A glutamate set in a strand, at a site otherwise built mostly from loops, marked the surface of interest on guanyl-specific ribonuclease C2, an RNA-cleaving enzyme from Aspergillus clavatus. Its designed partner was a helical minibinder of 83 residues. Every structure and effect described here came from a computer prediction of the interface, and none was measured.

Target sequence: DCDYTCGSHCYSASAVSDAQSAGYQLYSAGQSVGRSRYPHQYRNYEGFNFPVSGNYYEWPILSSGSTYNGGSPGADRVVFNDNDELAGLITHTGASGNGFVACSGW

Starting binder sequence: SEREAYREQERLYDEMGDLAVRARSPREEFRIVARYLERLRAVSSPEEVKEFLREERRRARDEAGGGGSVGELLQDFDDLLSQ

Predicted starting complex, target first:
Amino acid sequence: DCDYTCGSHCYSASAVSDAQSAGYQLYSAGQSVGRSRYPHQYRNYEGFNFPVSGNYYEWPILSSGSTYNGGSPGADRVVFNDNDELAGLITHTGASGNGFVACSGW
Amino acid sequence: SEREAYREQERLYDEMGDLAVRARSPREEFRIVARYLERLRAVSSPEEVKEFLREERRRARDEAGGGGSVGELLQDFDDLLSQ
Repeated sequence: DCDYTCGSHCYSASAVSDAQSAGYQLYSAGQSVGRSRYPHQYRNYEGFNFPVSGNYYEWPILSSGSTYNGGSPGADRVVFNDNDELAGLITHTGASGNGFVACSGW
Repeated sequence: SEREAYREQERLYDEMGDLAVRARSPREEFRIVARYLERLRAVSSPEEVKEFLREERRRARDEAGGGGSVGELLQDFDDLLSQ
């Protein structure tokens, strides 16, 4: 069983925790990687009802299990807030255009 | 609208990153940047575009090392920055 599912991609809670930790480390250091400069602010134009408040930031989570370090970000994102709380997972898979839909599990 | 501009900006950055993974040289990466620049300017402030170009220039310098051909590439970035 998957703890989270984004399209066909299965993520365990530990994979999400590892990705979140890597993204928050960069956020807290004021650093970013990749051409899209991840992590960067996610403004929630889609209107997801995240269970935590604050400013939100998106960070790629890779189905390979590798930690994002630049290059292609893939379709899936972990979203966390200012206090390193998991907000949710979102994905371009199944969304129109450049939008996001919620992954399952959160 | 700001919502539309923000979404298009994200899409352009993601597309460039996706193409850049397959680029085989800093010159190919430059061509990707140049290909998208008009659209990026349409949805970004001048300051955002300059910051982006400076970062891409820095990346190109680091990837190409200090060879003579890198000077031409960096000048091409400087030309874009002067617009």

That glutamate was target E58. The starting binder had no reliably predicted position on the target, and it served as the current lead until a mutant outranked it. All edits were made in the binder.

The first mutant, E8→N + D18→R + A20→Q, had a neutral predicted effect. It removed two acids from helix 1 and added a base and two amides, but the binder still found no definite placement, and the edits were dropped.

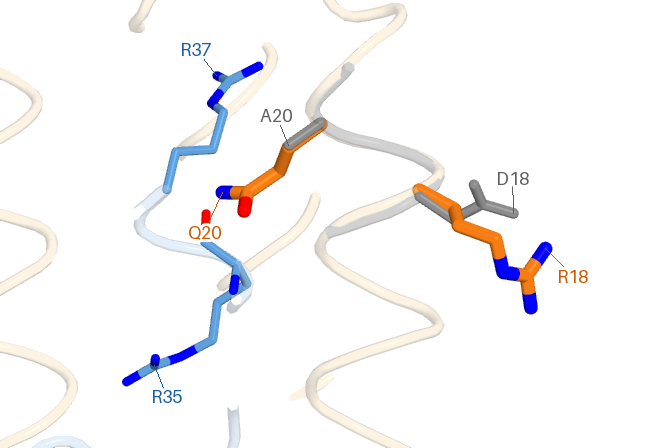
A20→Q and D18→R are shown with target R35 and R37, the old binder overlaid on the new pose, with old side chains gray, new ones orange and target residues blue. Dashes in these pictures mark polar contacts in a single prediction; the description keeps to bonds found in a majority of the models.

R11→S + E29→D + R59→D brought no predicted change. Side chains were shortened in helices 1, 2 and 3, and the binder became more negative without settling on the target.

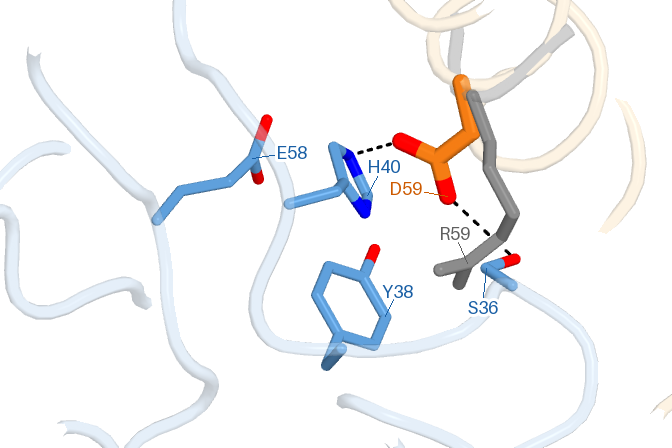
R59→D appears with target S36, Y38, H40 and E58, the old binder overlaid on the new pose.

With E2→M + R3→F + G17→Q, predicted binding stayed as poor as before. Two charges near the start of helix 1 gave way to hydrophobic groups, and a flexible glycine to a better helix former, yet no dependable interface formed.

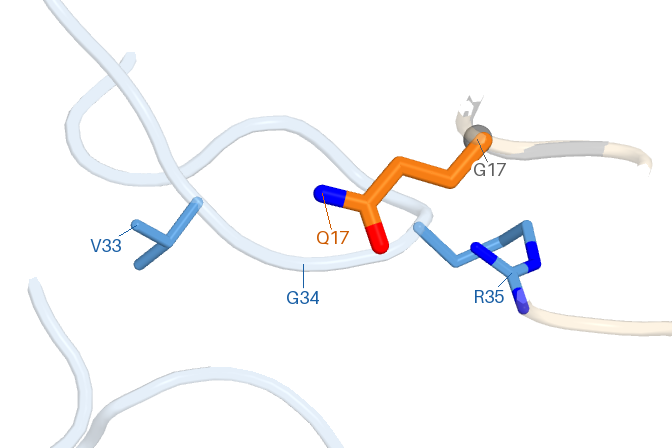
G17→Q is drawn with target V33, G34 and R35, the old binder superposed on the new pose.

E2→M + V21→L + R59→Q was not expected to alter affinity. Extra hydrophobic surface at both ends of helix 1, with one charge fewer in helix 3, left the binder's position uncertain.

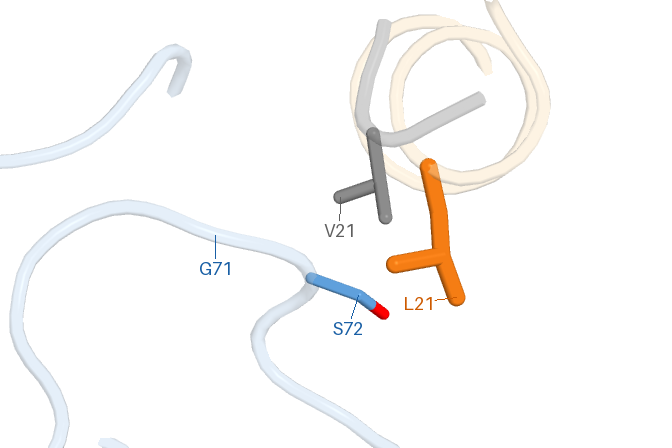
V21→L is shown beside target G71 and S72.

The predicted effect of E2→P + Y6→H + E29→K was neutral. Helix 1 received a proline and a smaller aromatic ring, and a charge was reversed in helix 2, but there were no trustworthy contacts to compare.

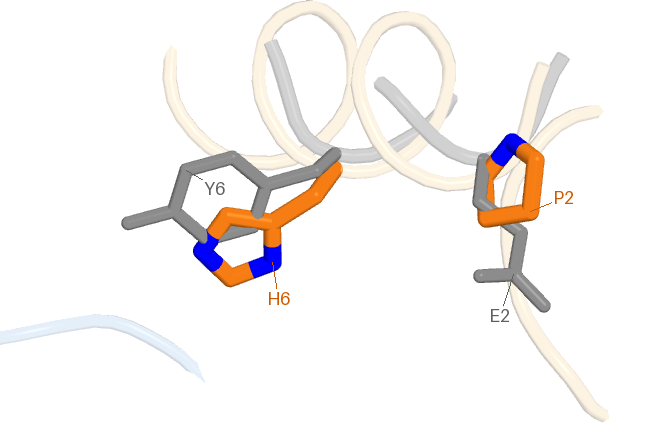
Y6→H and E2→P are shown with the old binder overlaid on the new pose and no target residue near enough to draw.

R3→Y + D14→M + G17→N gave neither a predicted gain nor a loss. Replacing two charged residues of helix 1 with greasier ones, and its glycine with an amide, did not anchor the binder.

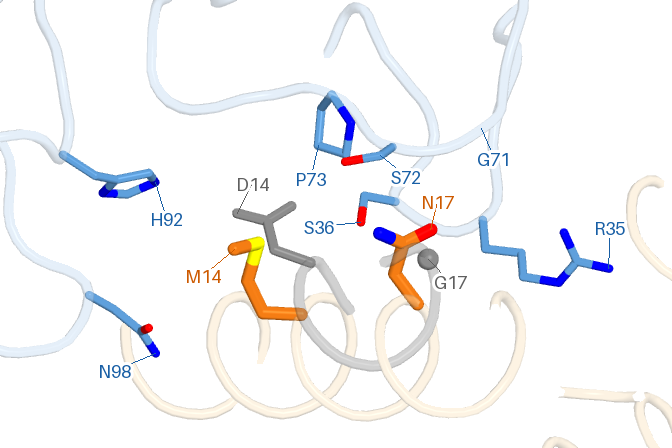
D14→M and G17→N appear among target R35, S36, S72, P73, H92 and N98.

For R3→W + D14→F + A20→W, the prediction was no better than for the current lead. Large aromatic groups can bury much surface, but three of them along helix 1 produced no convincing complex.

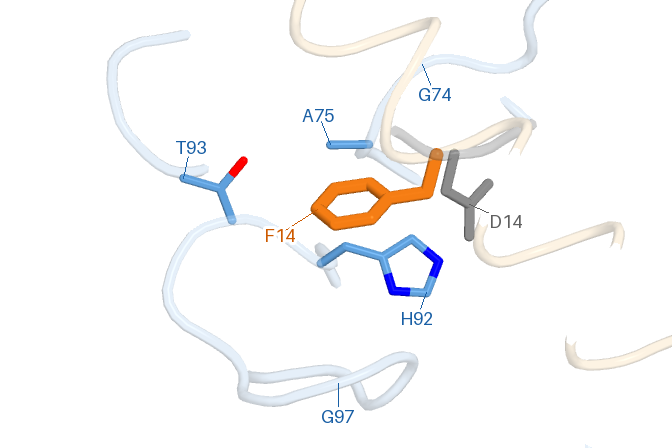
D14→F is drawn with target G74, A75, H92, T93 and G97, the old binder superposed on the new pose.

R7→V + D18→H + E56→W left expected affinity unchanged. Helix 1 exchanged two charges for a branched side chain and an imidazole, helix 3 exchanged an acid for an indole, and the binding mode remained unresolved.

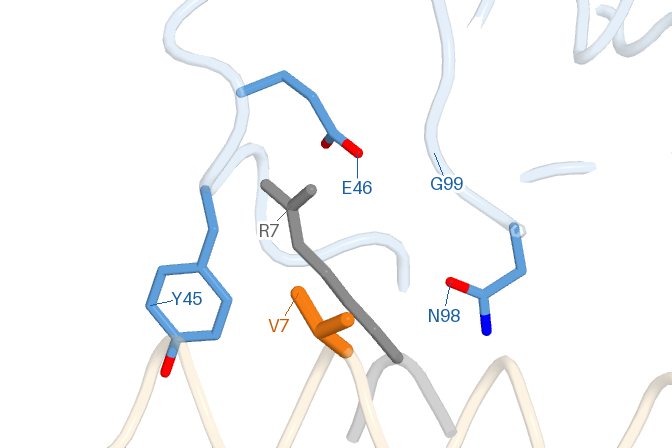
R7→V is shown with target Y45, E46, N98 and G99.

No predicted benefit came from E10→H + E51→D + R59→D. Removing an acid from helix 1 while making helix 3 more negative gave the binder no clear place to sit.

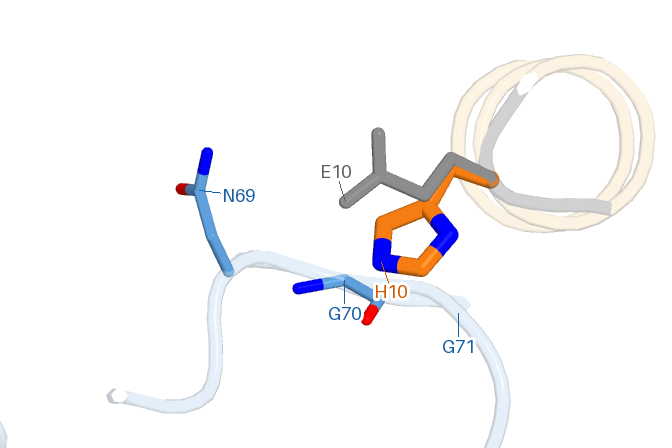
E10→H appears with target N69, G70 and G71, the old binder overlaid on the new pose.

R7→H + R11→S + D14→I was predicted to make no difference. These edits stripped the charges from successive turns on one face of helix 1, but that face acquired no reliable partner.

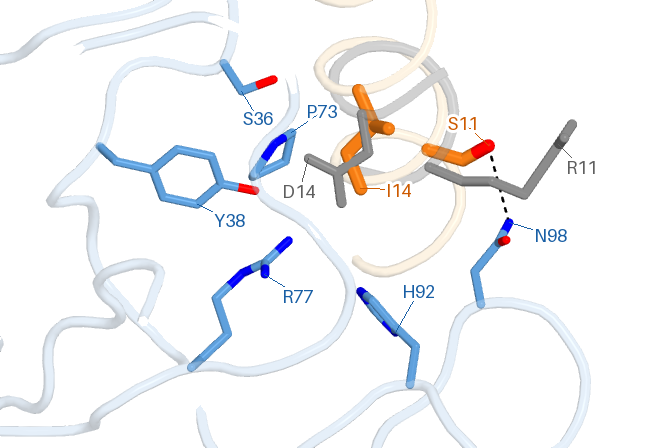
D14→I and R11→S are drawn with target S36, Y38, P73, R77, H92 and N98.

Y6→H + G17→A + D18→A also had a neutral predicted effect. Alanine generally stabilizes a helix, but two alanines and a smaller ring in helix 1 did not fix the binder's orientation.

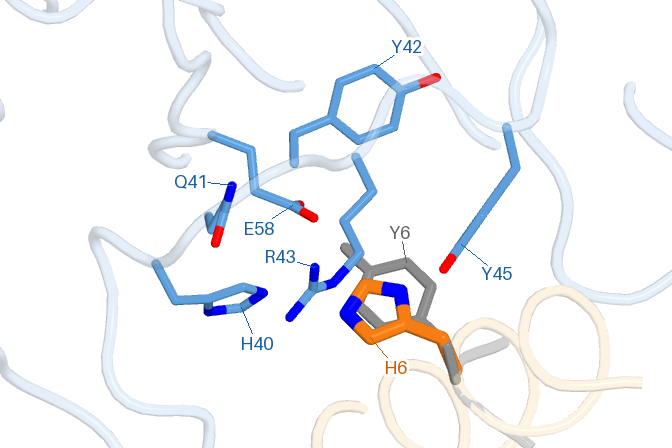
Y6→H is shown with target H40, Q41, Y42, R43, Y45 and E58.

With Y6→H + D18→R + V21→K, expected affinity stayed level. Positive charge toward the end of helix 1 yielded no credible interface, and the starting design remained the current lead.

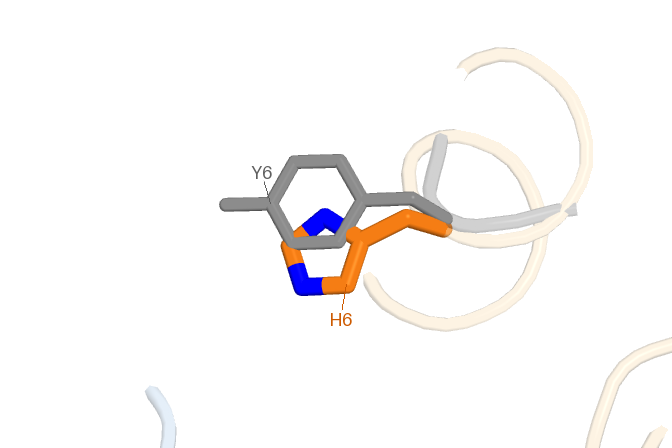
Y6→H is shown with the old binder superposed on the new pose and no target residue within drawing range.

R7→H + G17→A + S69→A produced a large predicted gain and became the current lead. Where there had been no defined complex, helix 1 now lay against the target. Binder H7 hydrogen-bonded to target E46 and rested against target N98, a double role suited to a flat ring with polar nitrogens. Binder A17 only grazed target R35, G71, S72 and P73, so its methyl group may have steadied the helix while fitting between two loops. A69, in helix 4, made no lasting contact.

No single edit could take the credit. R7→H and G17→A had each appeared earlier without benefit, the former alongside edits at positions 11 and 14, the latter alongside edits at 6 and 18. They may have been needed together, their earlier companions may have removed useful side chains, or A69 may have helped indirectly.

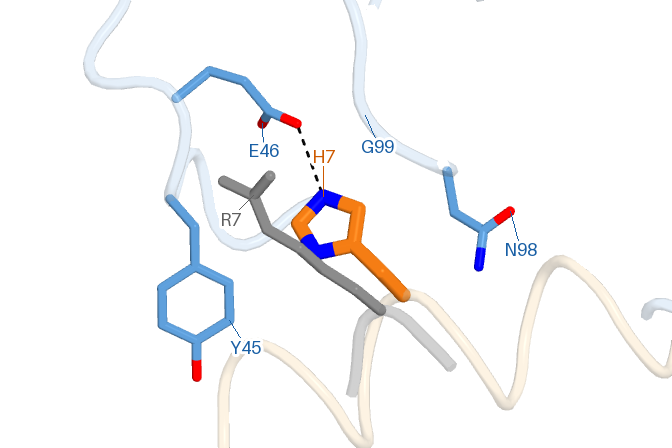
R7→H is drawn with target Y45, E46, N98 and G99.

H7→Y + E8→T + E10→K was expected to reduce affinity sharply. In the current lead, binder H7 engaged target E46 and N98, and binder E8 hydrogen-bonded to that same N98. Binder E10 hydrogen-bonded to target Y38 and H40 and formed a salt bridge with target R77, although it lay close to the like charge of target E58. After these helix 1 edits, the binder lost its defined placement. Tyrosine may have been too bulky, threonine too short, or lysine unwelcome beside target R77. These possibilities could not be separated, and the mutant was discarded.

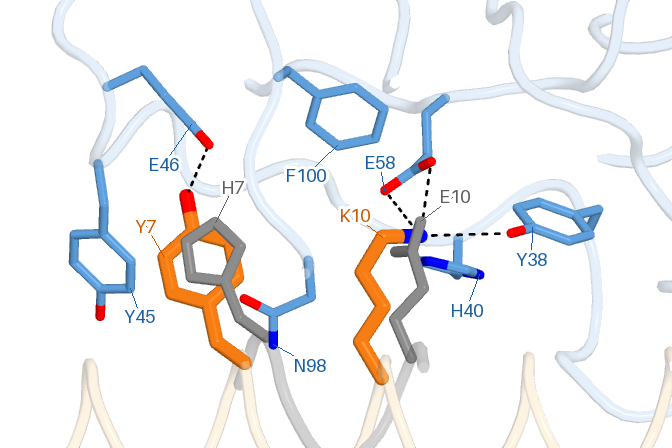
E10→K and H7→Y appear with target Y38, H40, Y45, E46, E58, N98 and F100.

The predicted effect of E2→P + E8→A + V21→R was strongly negative. Binder E2 had only brushed target Y45, whereas E8 had bonded to target N98 and V21 had leaned on target G71. The mutant had no dependable position on the target. Alanine could not supply the side-chain hydrogen bond, and a long, positive arginine may have fitted poorly against the loop at target G71. Both mutants that removed E8 from this lead fared badly, which suggested a role for that glutamate without isolating it. The current lead was retained.

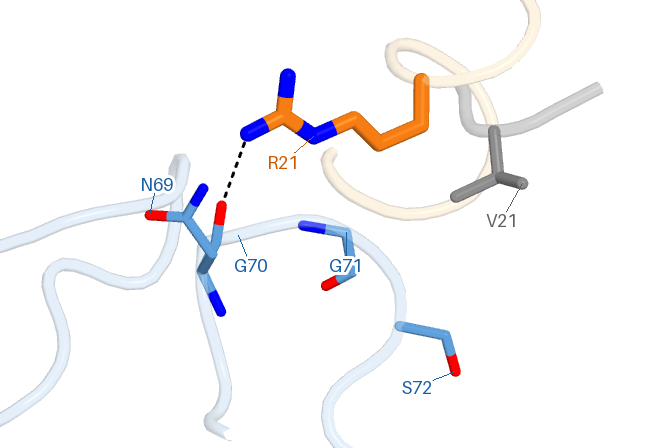
V21→R is shown beside target N69, G70, G71 and S72.

V21→E + V49→T + R54→E gave a slight predicted gain, and all three edits were carried forward. Binder E21 kept the contact that valine had made with target G71 and added a hydrogen bond to the backbone of target S72. Glycine-rich loops leave their backbone accessible, and glutamate can lay its methylene groups against such a loop while accepting a hydrogen bond from it. Positions 49 and 54, in helix 3, had no persistent target contact before or after.

The interface also shifted elsewhere. Binder E10, D14 and M16 gained packing against target F100, Y38 and R35, respectively. Binder Y13 lost its contact with target R35, binder E51 lost its contact with target R37, and a backbone hydrogen bond from binder D14 to target S36 disappeared. The new bond at E21 was a plausible contributor, but the small net change could have reflected any of these exchanges.

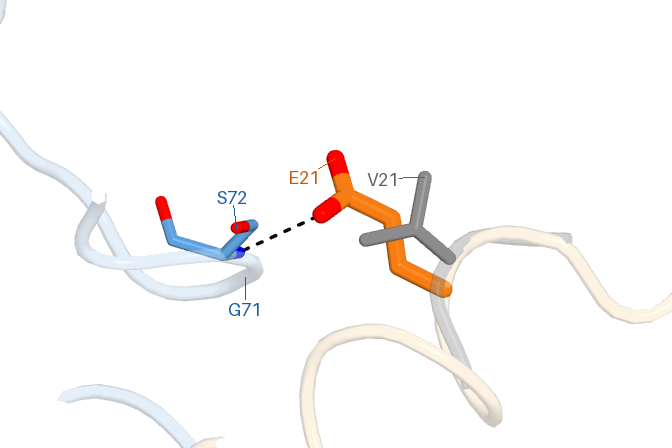
V21→E is drawn with target G71 and S72.

E10→N + R11→A + D18→S was expected to enhance affinity, and this mutant became the current lead. Binder E10 had hydrogen-bonded to target Y38 and H40 and lain against target F100, but at the price of holding its carboxylate near that of target E58. The shorter, neutral N10 made only glancing contact with target H40 and E58. Relief of charge repulsion may therefore have outweighed the lost bonds, a reminder that a well-connected residue can still carry a cost.

The other two edits in helix 1 preserved contacts with smaller side chains. A11 sat against target N98 as arginine had, and S18 kept both the hydrogen bond and the packing that aspartate had made with target S72. Farther along the helix, binder R3 gained a hydrogen bond to the backbone of target Y45. Because the edits came together, their separate shares remained unknown.

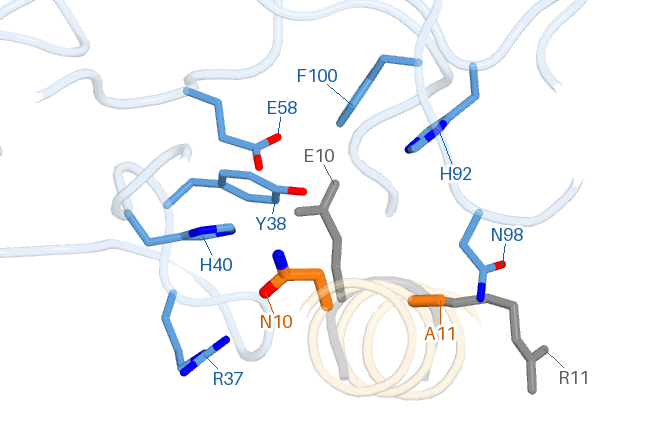
E10→N and R11→A appear with target R37, Y38, H40, E58, H92, N98 and F100.

Y6→D + N10→S + Y13→D caused a large predicted loss and was not kept. Binder Y6 had hydrogen-bonded to the backbone of target Q41 and R43 while lying against target R43 and Y45. Aspartate lacked both the reach and the ring, and D6 held no steady contact. S10 likewise lost the light contacts of asparagine. Binder Y13 had rested on target S36 and made a backbone hydrogen bond to it, whereas D13 lay against target R35 and formed a salt bridge there.

The binder as a whole had moved to a different pose, and the new salt bridge did not make up for what was lost. Removing two aromatic side chains from helix 1 was a likely cause, though neither was tested alone.

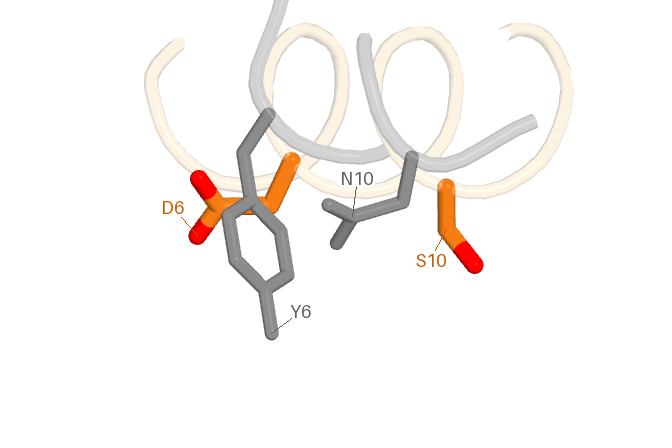
Y6→D and N10→S are shown with the old binder overlaid on the new pose and no target residue close enough to draw.

The best design overall thus carried R7→H + E10→N + R11→A + G17→A + D18→S + V21→E + V49→T + R54→E + S69→A. It represented a large predicted gain over the start, although its interface was modelled with only moderate confidence.

Final binder sequence: SEREAYHEQNALYDEMASLAERARSPREEFRIVARYLERLRAVSSPEETKEFLEEERRRARDEAGGGGAVGELLQDFDDLLSQ

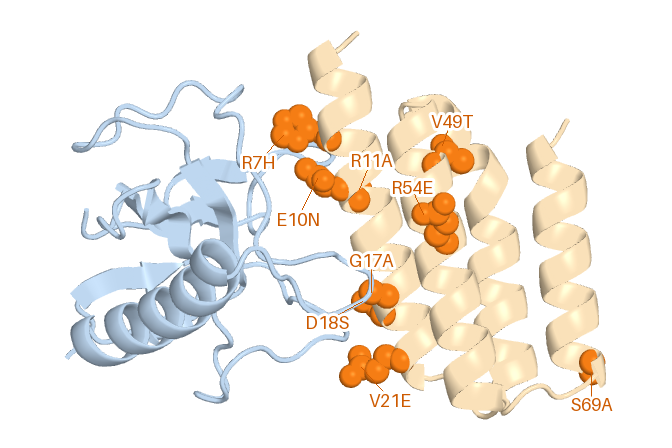
The whole final complex is shown with the target pale blue, the binder pale orange and the side chains that differ from the start as orange spheres.

Taken together, the predictions favored a binder that laid one helix across the target's loops. Near its start, they favored a tyrosine at position 6 to reach the backbone of target Q41 and R43, a histidine at 7 for target E46 and N98, and a hydrogen-bonding glutamate at 8 for N98. In the middle, the preferred design had a neutral amide at 10, small residues at 11 and 17, and a tyrosine at 13 against target S36. Its aspartate at 14 bonded to target S36 and Y38 and paired with target R77. Toward the end, a serine at 18 and a glutamate at 21 suited the loop at target G71 and S72.

Supporting contacts, whose individual worth was not established, included binder E2 pairing with target R43, binder R3 meeting target Y45, and binder E29 and E56 forming salt bridges with target R35. With the caution that every edit was judged in company, the predictions disfavored replacing the interface tyrosines with short acids, enlarging H7, shortening E8, and putting a positive charge at 10 or 21. Beside target E58, they favored an uncharged asparagine over a glutamate, even though the glutamate made more hydrogen bonds.